# Side-chain swaps in an antibody Fv against a HigA family antitoxin

The target was a HigA family addiction module antitoxin from Gammaproteobacteria.

Target sequence: MSVEELHPGVLVRQECLERSGLSVTAGADILGVSRQALSNLLTGKSGISPEMAIRLDLVFGGGAEFWLQHQLRFDLAEARKRSKAIKVRTLNMQQSSHLQSRPIHDNFS

Starting Fv, numbered sequentially along each chain: VH: QVQLVQSGSELKKPGASVKVSCKASGYIFPLSHMNWVRQAPGQGLEWMGWINASTGKPTYAQGFTGRFVFSLDTSVSTAYLQISSLKAEDTAVYYCARGHHAKIRGKDTYTPLDVWGQGTTVTVSS VL: DIQMTQSPSTLSASVGDRVTITCRASQSISDNLAWYQQKPGKAPKLLIYKASNLESGVPSRFSGSGSGTEFTLTISSLQPDDFATYYCQQYLSLPFTFGQGTKLEIK

Computed backbone of the complex, before any changes:
Amino acid sequence: MSVEELHPGVLVRQECLERSGLSVTAGADILGVSRQALSNLLTGKSGISPEMAIRLDLVFGGGAEFWLQHQLRFDLAEARKRSKAIKVRTLNMQQSSHLQSRPIHDNFS
Amino acid sequence: QVQLVQSGSELKKPGASVKVSCKASGYIFPLSHMNWVRQAPGQGLEWMGWINASTGKPTYAQGFTGRFVFSLDTSVSTAYLQISSLKAEDTAVYYCARGHHAKIRGKDTYTPLDVWGQGTTVTVSS
Amino acid sequence: DIQMTQSPSTLSASVGDRVTITCRASQSISDNLAWYQQKPGKAPKLLIYKASNLESGVPSRFSGSGSGTEFTLTISSLQPDDFATYYCQQYLSLPFTFGQGTKLEIK
């Protein structure tokens, strides 16, 4: 499993909290969020919001856009695992084309 | 597994240039700073500075602000050290090493160098 | 800049010995002190961070202590694999600075 396919919370735990020597309680305080909110992110129950991305950038760096792009890639990877269950309809342009093949009646002069 | 793999040893003449590469794998490259550390033959370790892998902004220790240039290619998770106008005194092993920088309660907080490249020996002789 | 001074410069010891290496900072660095082990021809390896925390995979015979300006690295029972050069490093402030190293040699 590539690093890009890990839930963003795994990266926050490993690359931010553990590398900085922060407990979940201390990390939440520094990020300005509740302990439960951070715990939800770390355990994969929630993703990175734009506000959280800014908080992570202000404290740990990396760029808010980086954090959001990682969330995007993770979400797409998860959705692609279920792609056969995603149902769409094909536009039926051939029936429209069939109607276009009607004979043209002459205008009455 | 976090790895830093450096380019091979270089033999150069005074006045030439060299570019050492350090390819990172196994971690999120932009979340770290890539440090460069010099070790002259028989000598200790000397921090040369670092480059922020997110912004590309280098910071150089005093004495390394001239002929030494840090750069990145983020598309391949690689940091570079370029030394121009090589002198015999530049003969050394050059290491890249991973670190981290955070702002915690308004204070700059740094980490030790937890992963090191294998080193690149640059030899400068006439 | 914060100067780091190690002692002794060279230490001769036998397998099984308890050895202690000292590192002194020119000003308080709190606990922002790391210890590295370097064998000839190899990159340094992080042993201890935050003065006393063992890095993952480092044998428990290694320990670190100290705070402020004085720090020690202790090897409780020296093994053949421990003969190397040891460096302390402060990471409180830039520039990061290392001690001059302690070469631990077989007696």

Every structure and binding outcome described here was predicted by computation, and none was measured.

## VH proline 30 to leucine and arginine 98 to isoleucine

VH Pro30, in CDR-H1, rested against target Phe66. VH Arg98, at the base of CDR-H3, formed a salt bridge with target Glu15 and lay against the like-charged Arg19. With leucine and isoleucine in their places, the mutant was predicted to bind far worse than the starting design.

No reliable pose emerged. Losing the salt bridge or proline's rigidity may have mattered, but the swaps could not be separated. The starting design remained the running best.

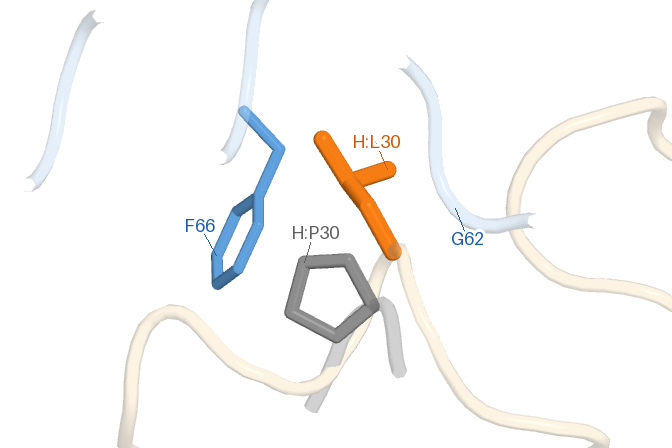
VH proline 30 to leucine near target Gly62 and Phe66, with the old side chain gray, the new one orange and target residues blue. Each close-up shows one of several predicted models, with close polar atoms joined by dashes; the discussion ignores those that don't recur across predictions.

## VH leucine 31 to aspartate and arginine 98 to tyrosine

VH Leu31 nestled against target Glu15, Phe66 and Trp67, while VH Arg98 paired with Glu15. Computationally, the binder carrying both swaps compared very unfavorably with the running best.

It could not be placed with confidence. Aspartate is costly to bury against aromatic rings and could have repelled target Glu15, while tyrosine could not supply arginine's charge.

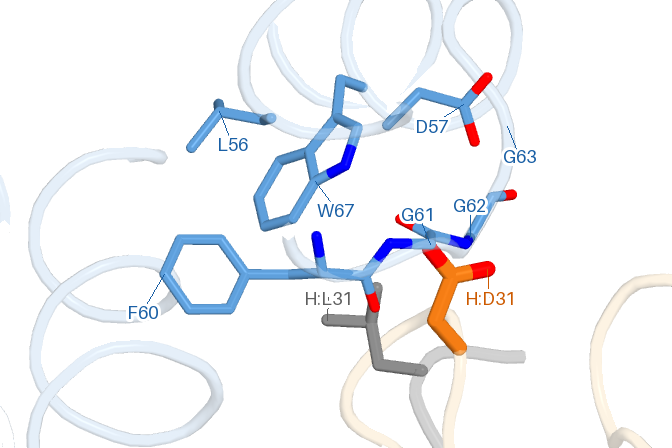
VH leucine 31 to aspartate, overlaid on the earlier design's pose, near target Phe60, Gly62 and Trp67.

## VH tyrosine 27 to glutamate, arginine 98 to glutamate and isoleucine 104 to threonine

VH Tyr27 grazed target Val3 and Glu15, VH Arg98 bridged to Glu15, and VH Ile104 in CDR-H3 lay against target Leu22 and Ile30. Judged against the running best, this mutant's predicted hold was much looser.

Its position on the target was uncertain. The glutamates plausibly brought negative charge too near target Glu15, and threonine offered less hydrophobic surface than isoleucine.

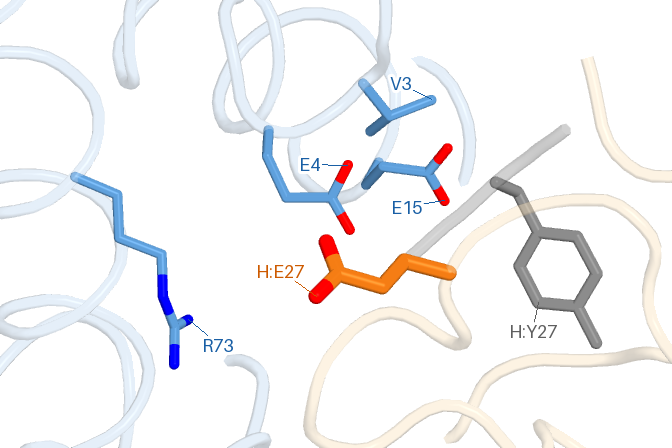
VH tyrosine 27 to glutamate, overlaid on the earlier design's pose, near target Val3, Glu15 and Arg73.

## VH leucine 31 to phenylalanine, serine 32 to tryptophan and isoleucine 104 to tyrosine

VH Leu31 met target Glu15, Phe66 and Trp67, VH Ser32 brushed target Arg19, and VH Ile104 covered target Leu22 and Ile30. The forecast for these aromatic swaps was a much poorer binder.

No dependable complex was obtained. Each swap added bulk, so crowding was a reasonable explanation, though its location was unclear.

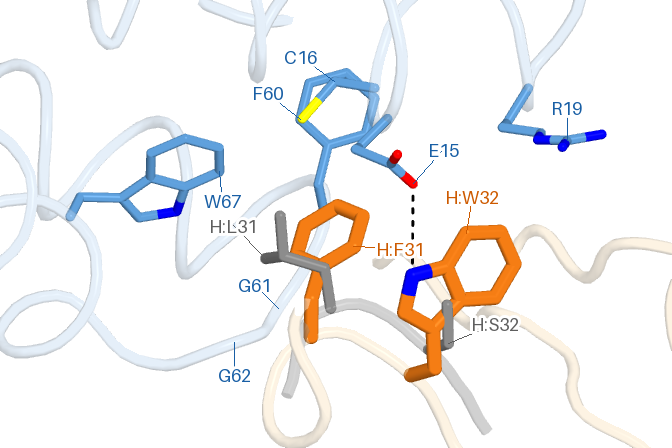
VH leucine 31 to phenylalanine and serine 32 to tryptophan near target Glu15, Arg19 and Trp67.

## VH leucine 31 to valine

This swap shortened the VH side chain that touched target Glu15, Phe66 and Trp67. Computationally, the mutant bound favorably compared with the running best, and it took over that role.

VH Val31 kept the contacts with both aromatic residues and no longer pressed on target Glu15. A compact hydrophobic group probably fitted the rings without crowding the carboxylate, consistent with the poor showing of mutants containing aspartate or phenylalanine here.

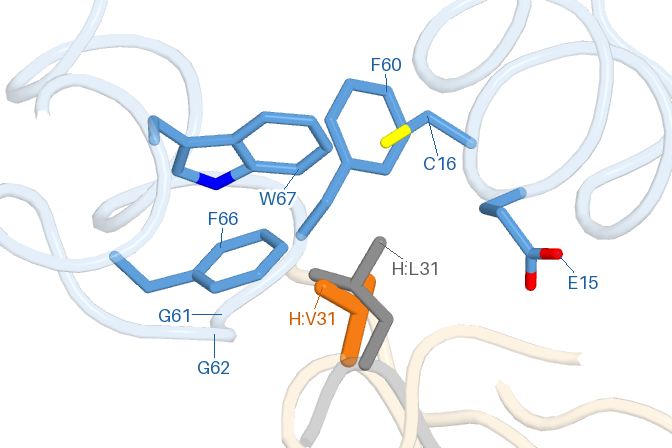
VH leucine 31 to valine near target Glu15, Phe66 and Trp67.

## VH alanine 102 to isoleucine

VH Ala102, in CDR-H3, set its methyl group against target Phe60. Relative to the running best, the isoleucine mutant's modelled grip was looser.

VH Ile102 still touched target Phe60, and VH His100 gained a hydrogen bond to that residue's backbone. However, VH Lys103 lost its backbone hydrogen bond with target Val59, VH His100 left target Arg19, and VH Arg105 left target Ile30. The larger side chain seemed to have nudged the loop out of its seat.

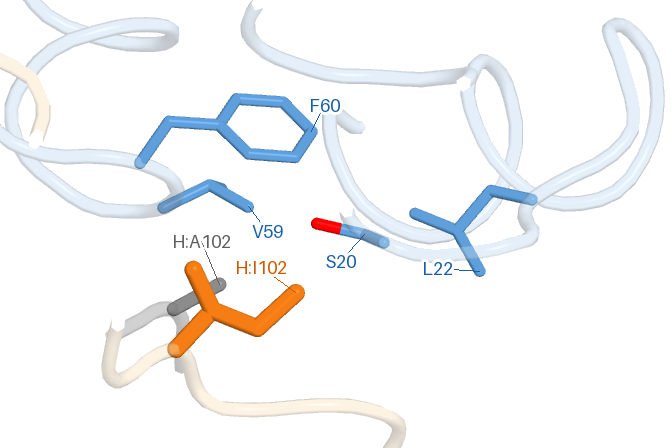
VH alanine 102 to isoleucine near target Val59 and Phe60.

## VH serine 54 to glutamine

VH Ser54, in CDR-H2, sat against Gly62 in a target loop and hydrogen-bonded to its backbone. The prediction for glutamine was a far worse binder than the running best.

Yet VH Gln54 touched and hydrogen-bonded to both target Gly62 and Gly63, and VH Ser32 gained a hydrogen bond to target Arg19. These contacts did not explain the result, a reminder that added hydrogen bonds need not improve a design.

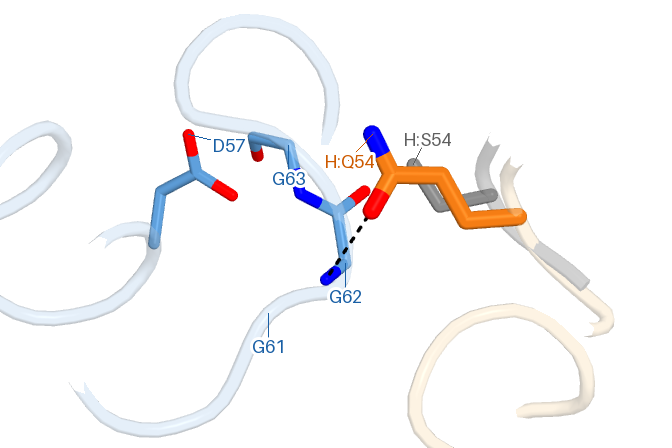
VH serine 54 to glutamine near target Gly62 and Gly63.

## VH aspartate 114 to tyrosine

VH Asp114, at the far end of CDR-H3, only skimmed target Arg19. Computationally, the tyrosine mutant bound very unfavorably beside the running best.

No trustworthy pose was found. The aspartate may have offset the positive charge where VH Arg98 met target Arg19, or supported the base of its own loop.

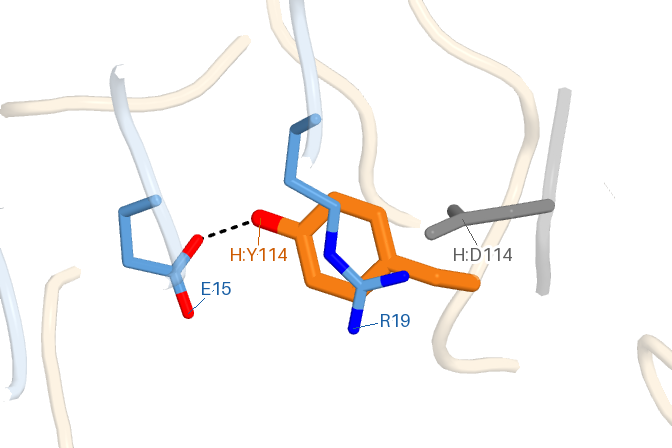
VH aspartate 114 to tyrosine near target Glu15 and Arg19.

## VH tyrosine 27 to histidine

VH Tyr27, in CDR-H1, made only glancing contact with target Glu15. Set against the running best, the histidine mutant's expected hold was far weaker.

The model gave no settled placement. So faint a contact could hardly account for this, and the tyrosine may instead have helped to shape CDR-H1.

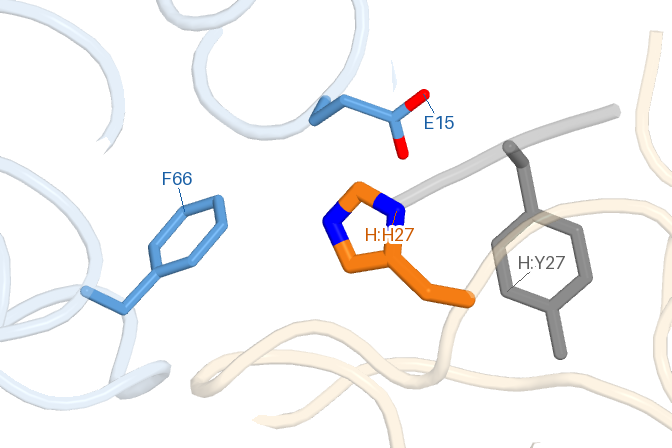
VH tyrosine 27 to histidine, overlaid on the earlier design's pose, near target Glu15 and Phe66.

## VH proline 30 to serine, serine 54 to histidine and alanine 102 to aspartate

VH Pro30 touched target Phe66, VH Ser54 bonded to the backbone of target Gly62, and VH Ala102 leaned on target Phe60. These swaps together gave what was predicted to be a much worse binder.

The pose was unresolved. Burying a charge against target Phe60 was one possible cause, and enlarging VH position 54 was another.

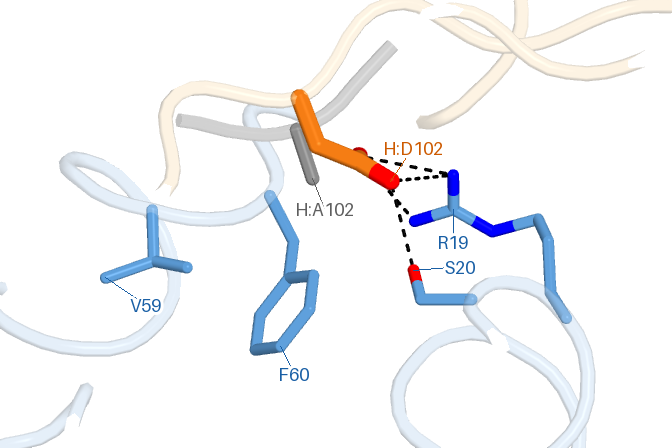
VH alanine 102 to aspartate near target Val59 and Phe60.

## VH histidine 100 to glutamine and isoleucine 104 to phenylalanine

In CDR-H3, VH His100 lay along target Arg19, and VH Ile104 against target Leu22 and Ile30. In the calculations, this mutant bound far less favorably than the running best.

It had no convincing pose. Glutamine removed a ring that could lie flat against arginine, and phenylalanine may have fitted the aliphatic patch badly.

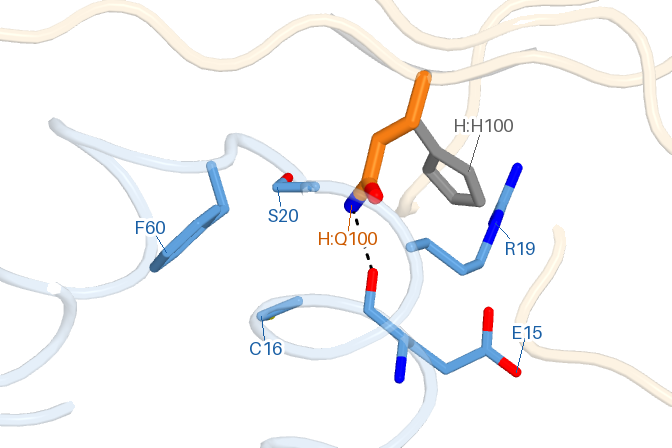
VH histidine 100 to glutamine near target Arg19, Ser20 and Phe60.

## VH proline 30 to asparagine and arginine 105 to tyrosine

VH Pro30 rested on target Phe66, while VH Arg105 in CDR-H3 formed a salt bridge with target Asp29 and touched Ile30. Judged against the running best, the mutant's predicted hold was firmer, and both swaps were carried forward.

VH Asn30 still met target Phe66. VH Tyr105 hydrogen-bonded to target Asp29 and lay against both Asp29 and Ile30. A ring with a polar tip plausibly suited this partly acidic, partly hydrophobic helix surface, although neither swap was tested alone.

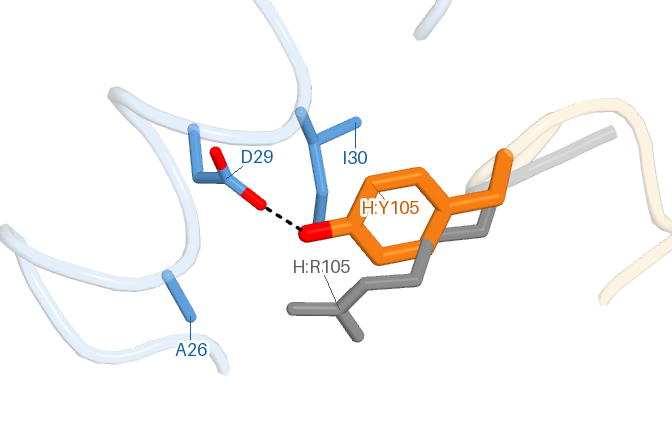
VH arginine 105 to tyrosine near target Ala26, Asp29 and Ile30.

## VH tyrosine 27 to histidine, isoleucine 28 to tyrosine and alanine 102 to proline

VH Tyr27 lightly touched target Glu15 and Arg19, VH Ile28 sat against target Leu11, Glu15 and Phe66, and VH Ala102 met target Phe60. The computed verdict was a far poorer binder than the running best.

VH His27 now hydrogen-bonded to target Arg73. VH Tyr28 kept target Leu11 and Glu15 and bonded to Gln14, but lost Phe66. VH Pro102 stayed on target Phe60, and VH Arg98 recovered a salt bridge to target Glu15 that the running best lacked. These polar gains may not have repaid the lost hydrophobic contact, and the histidine swap had already fared badly alone.

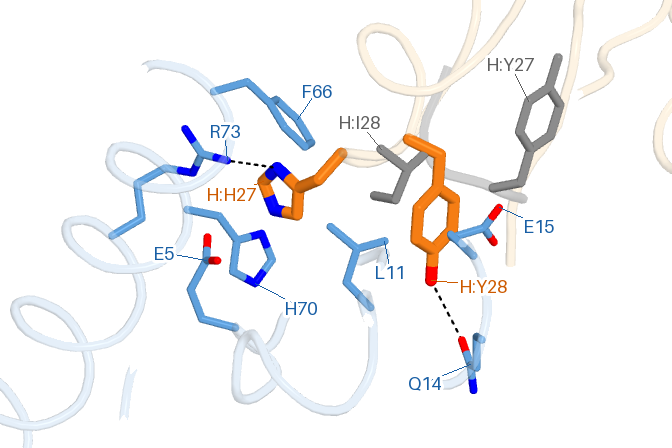
VH isoleucine 28 to tyrosine and tyrosine 27 to histidine near target Leu11, Gln14, Glu15, Phe66 and Arg73.

## VH isoleucine 28 to leucine and isoleucine 104 to lysine

VH Ile28 contacted target Leu11, Glu15 and Phe66, and VH Ile104 contacted target Ile30. Computationally, the binder with both swaps fell far short of the running best.

VH Leu28 additionally reached target Val3 and Trp67. VH Lys104 lay on target Leu22 and Ile30 and bonded to the backbone of Ser20, while VH Tyr105 no longer rested against target Asp29. Placing a charge on a hydrophobic patch may have outweighed the wider contact, but the leucine could also have contributed.

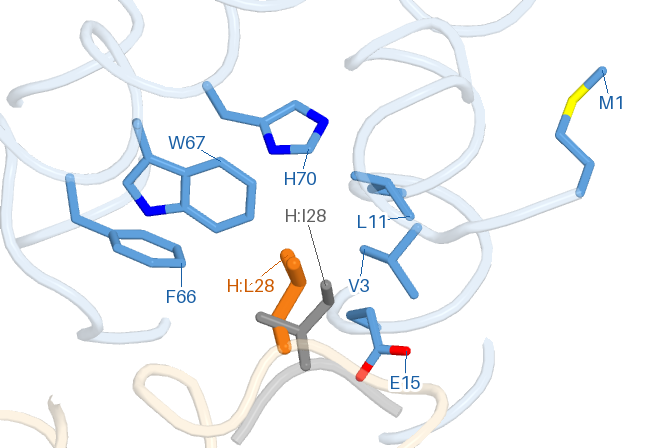
VH isoleucine 28 to leucine near target Val3, Leu11, Glu15, Phe66 and Trp67.

## VH tyrosine 27 to histidine, arginine 98 to leucine and lysine 103 to proline

VH Tyr27 brushed target Glu15 and Arg19, VH Arg98 lay against Arg19, and VH Lys103 made a backbone-to-backbone hydrogen bond with target Val59. Compared with the running best, this mutant's modelled hold was much looser.

No reliable arrangement emerged. Proline lacks a backbone NH and restricts loop geometry, so it may have disrupted the bond to target Val59, although the histidine swap alone could have sufficed.

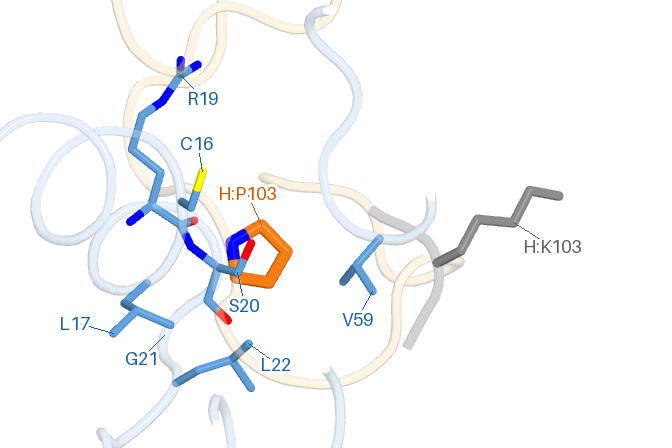
VH lysine 103 to proline, overlaid on the earlier design's pose, near target Ser20, Leu22 and Val59.

## VH histidine 101 to lysine, lysine 103 to arginine and proline 112 to arginine

In CDR-H3, VH His101 grazed target Val59 and Phe60, VH Lys103 bonded through its backbone to Val59, and VH Pro112 had no consistent contact. The prediction for these swaps was a better binder, which became the running best.

VH Lys101 remained peripheral, and VH Arg103 preserved the backbone bond. VH Arg112 reached the backbone of target Arg19 with a new hydrogen bond, while VH His100 lost one to target Ser20. Arginine's long reach at VH position 112 may have helped, but no mutant isolated it.

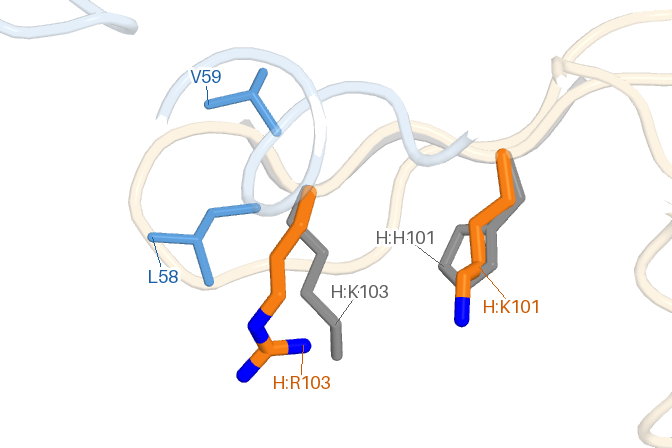
VH lysine 103 to arginine and histidine 101 to lysine near target Leu58 and Val59.

## VH arginine 98 to tyrosine

VH Arg98 lay against target Arg19, bringing like charges close together. Computationally, the tyrosine mutant bound much less favorably than the running best.

VH Tyr98 touched target Arg19 and hydrogen-bonded to Glu15, and VH Asp114 gained a salt bridge with Arg19. However, VH Gly99 lost its backbone hydrogen bond to that target residue. Arginine may have helped to position the base of CDR-H3, which would fit the poor results of every mutant that replaced it.

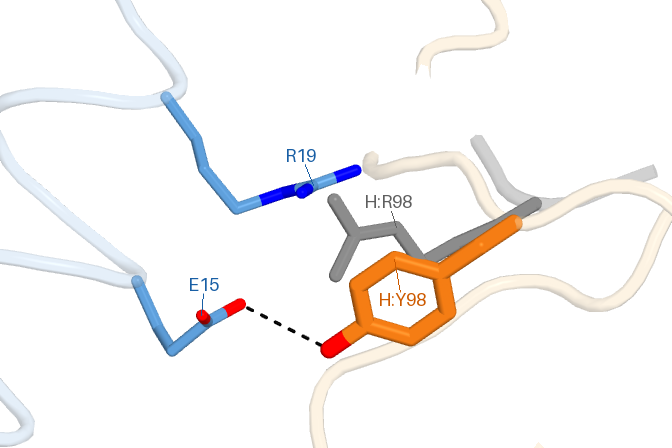
VH arginine 98 to tyrosine near target Glu15 and Arg19.

## The final design

The best design overall carried six VH swaps: proline 30 to asparagine, leucine 31 to valine, histidine 101 to lysine, lysine 103 to arginine, arginine 105 to tyrosine and proline 112 to arginine. VL was unchanged. It was predicted to bind far better than the starting design, with moderate confidence in the modelled interface.

Final sequence: VH: QVQLVQSGSELKKPGASVKVSCKASGYIFNVSHMNWVRQAPGQGLEWMGWINASTGKPTYAQGFTGRFVFSLDTSVSTAYLQISSLKAEDTAVYYCARGHKARIYGKDTYTRLDVWGQGTTVTVSS VL: DIQMTQSPSTLSASVGDRVTITCRASQSISDNLAWYQQKPGKAPKLLIYKASNLESGVPSRFSGSGSGTEFTLTISSLQPDDFATYYCQQYLSLPFTFGQGTKLEIK

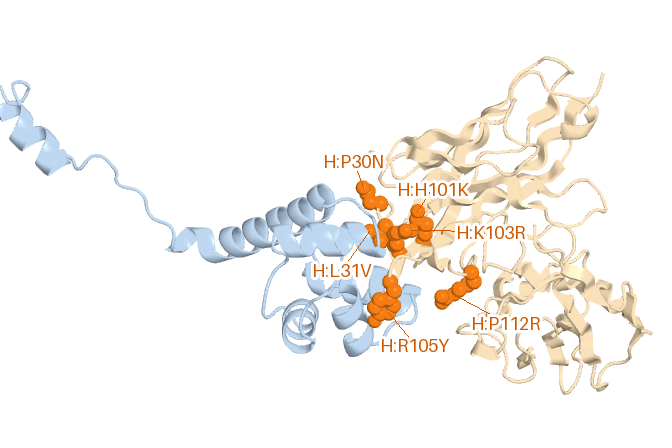
The whole final complex, with the target pale blue, the binder pale orange and side chains that differ from the start as orange spheres.

## What the predictions favored against this target

On the target patch formed by Val3, Leu11, Phe66 and Trp67, the predictions favored compact hydrophobic side chains, namely VH Ile28 and Val31, with Asn30 accepted alongside. Small residues were preferred at VH Ser54, against target Gly62, and VH Ala102, against target Phe60.

Target Arg19 was a hub, engaged by VH Arg98, His100, Arg112 and the backbone of Gly99. Further along CDR-H3, the favored arrangement had VH position 103 bonded through its backbone to target Val59, aliphatic VH Ile104 on target Leu22 and Ile30, and VH Tyr105 spanning target Asp29 and Ile30.

Single swaps argued against enlarging VH positions 54 and 102, and against replacing VH Tyr27, Arg98 or Asp114, even where their contacts looked faint or unfavorable. Combined swaps suggested, less firmly, avoiding charges or aromatic bulk at VH positions 31 and 104, and proline at VH position 103. Extra contacts alone were a poor guide to predicted binding, particularly when a CDR-H3 backbone hydrogen bond was lost along the way.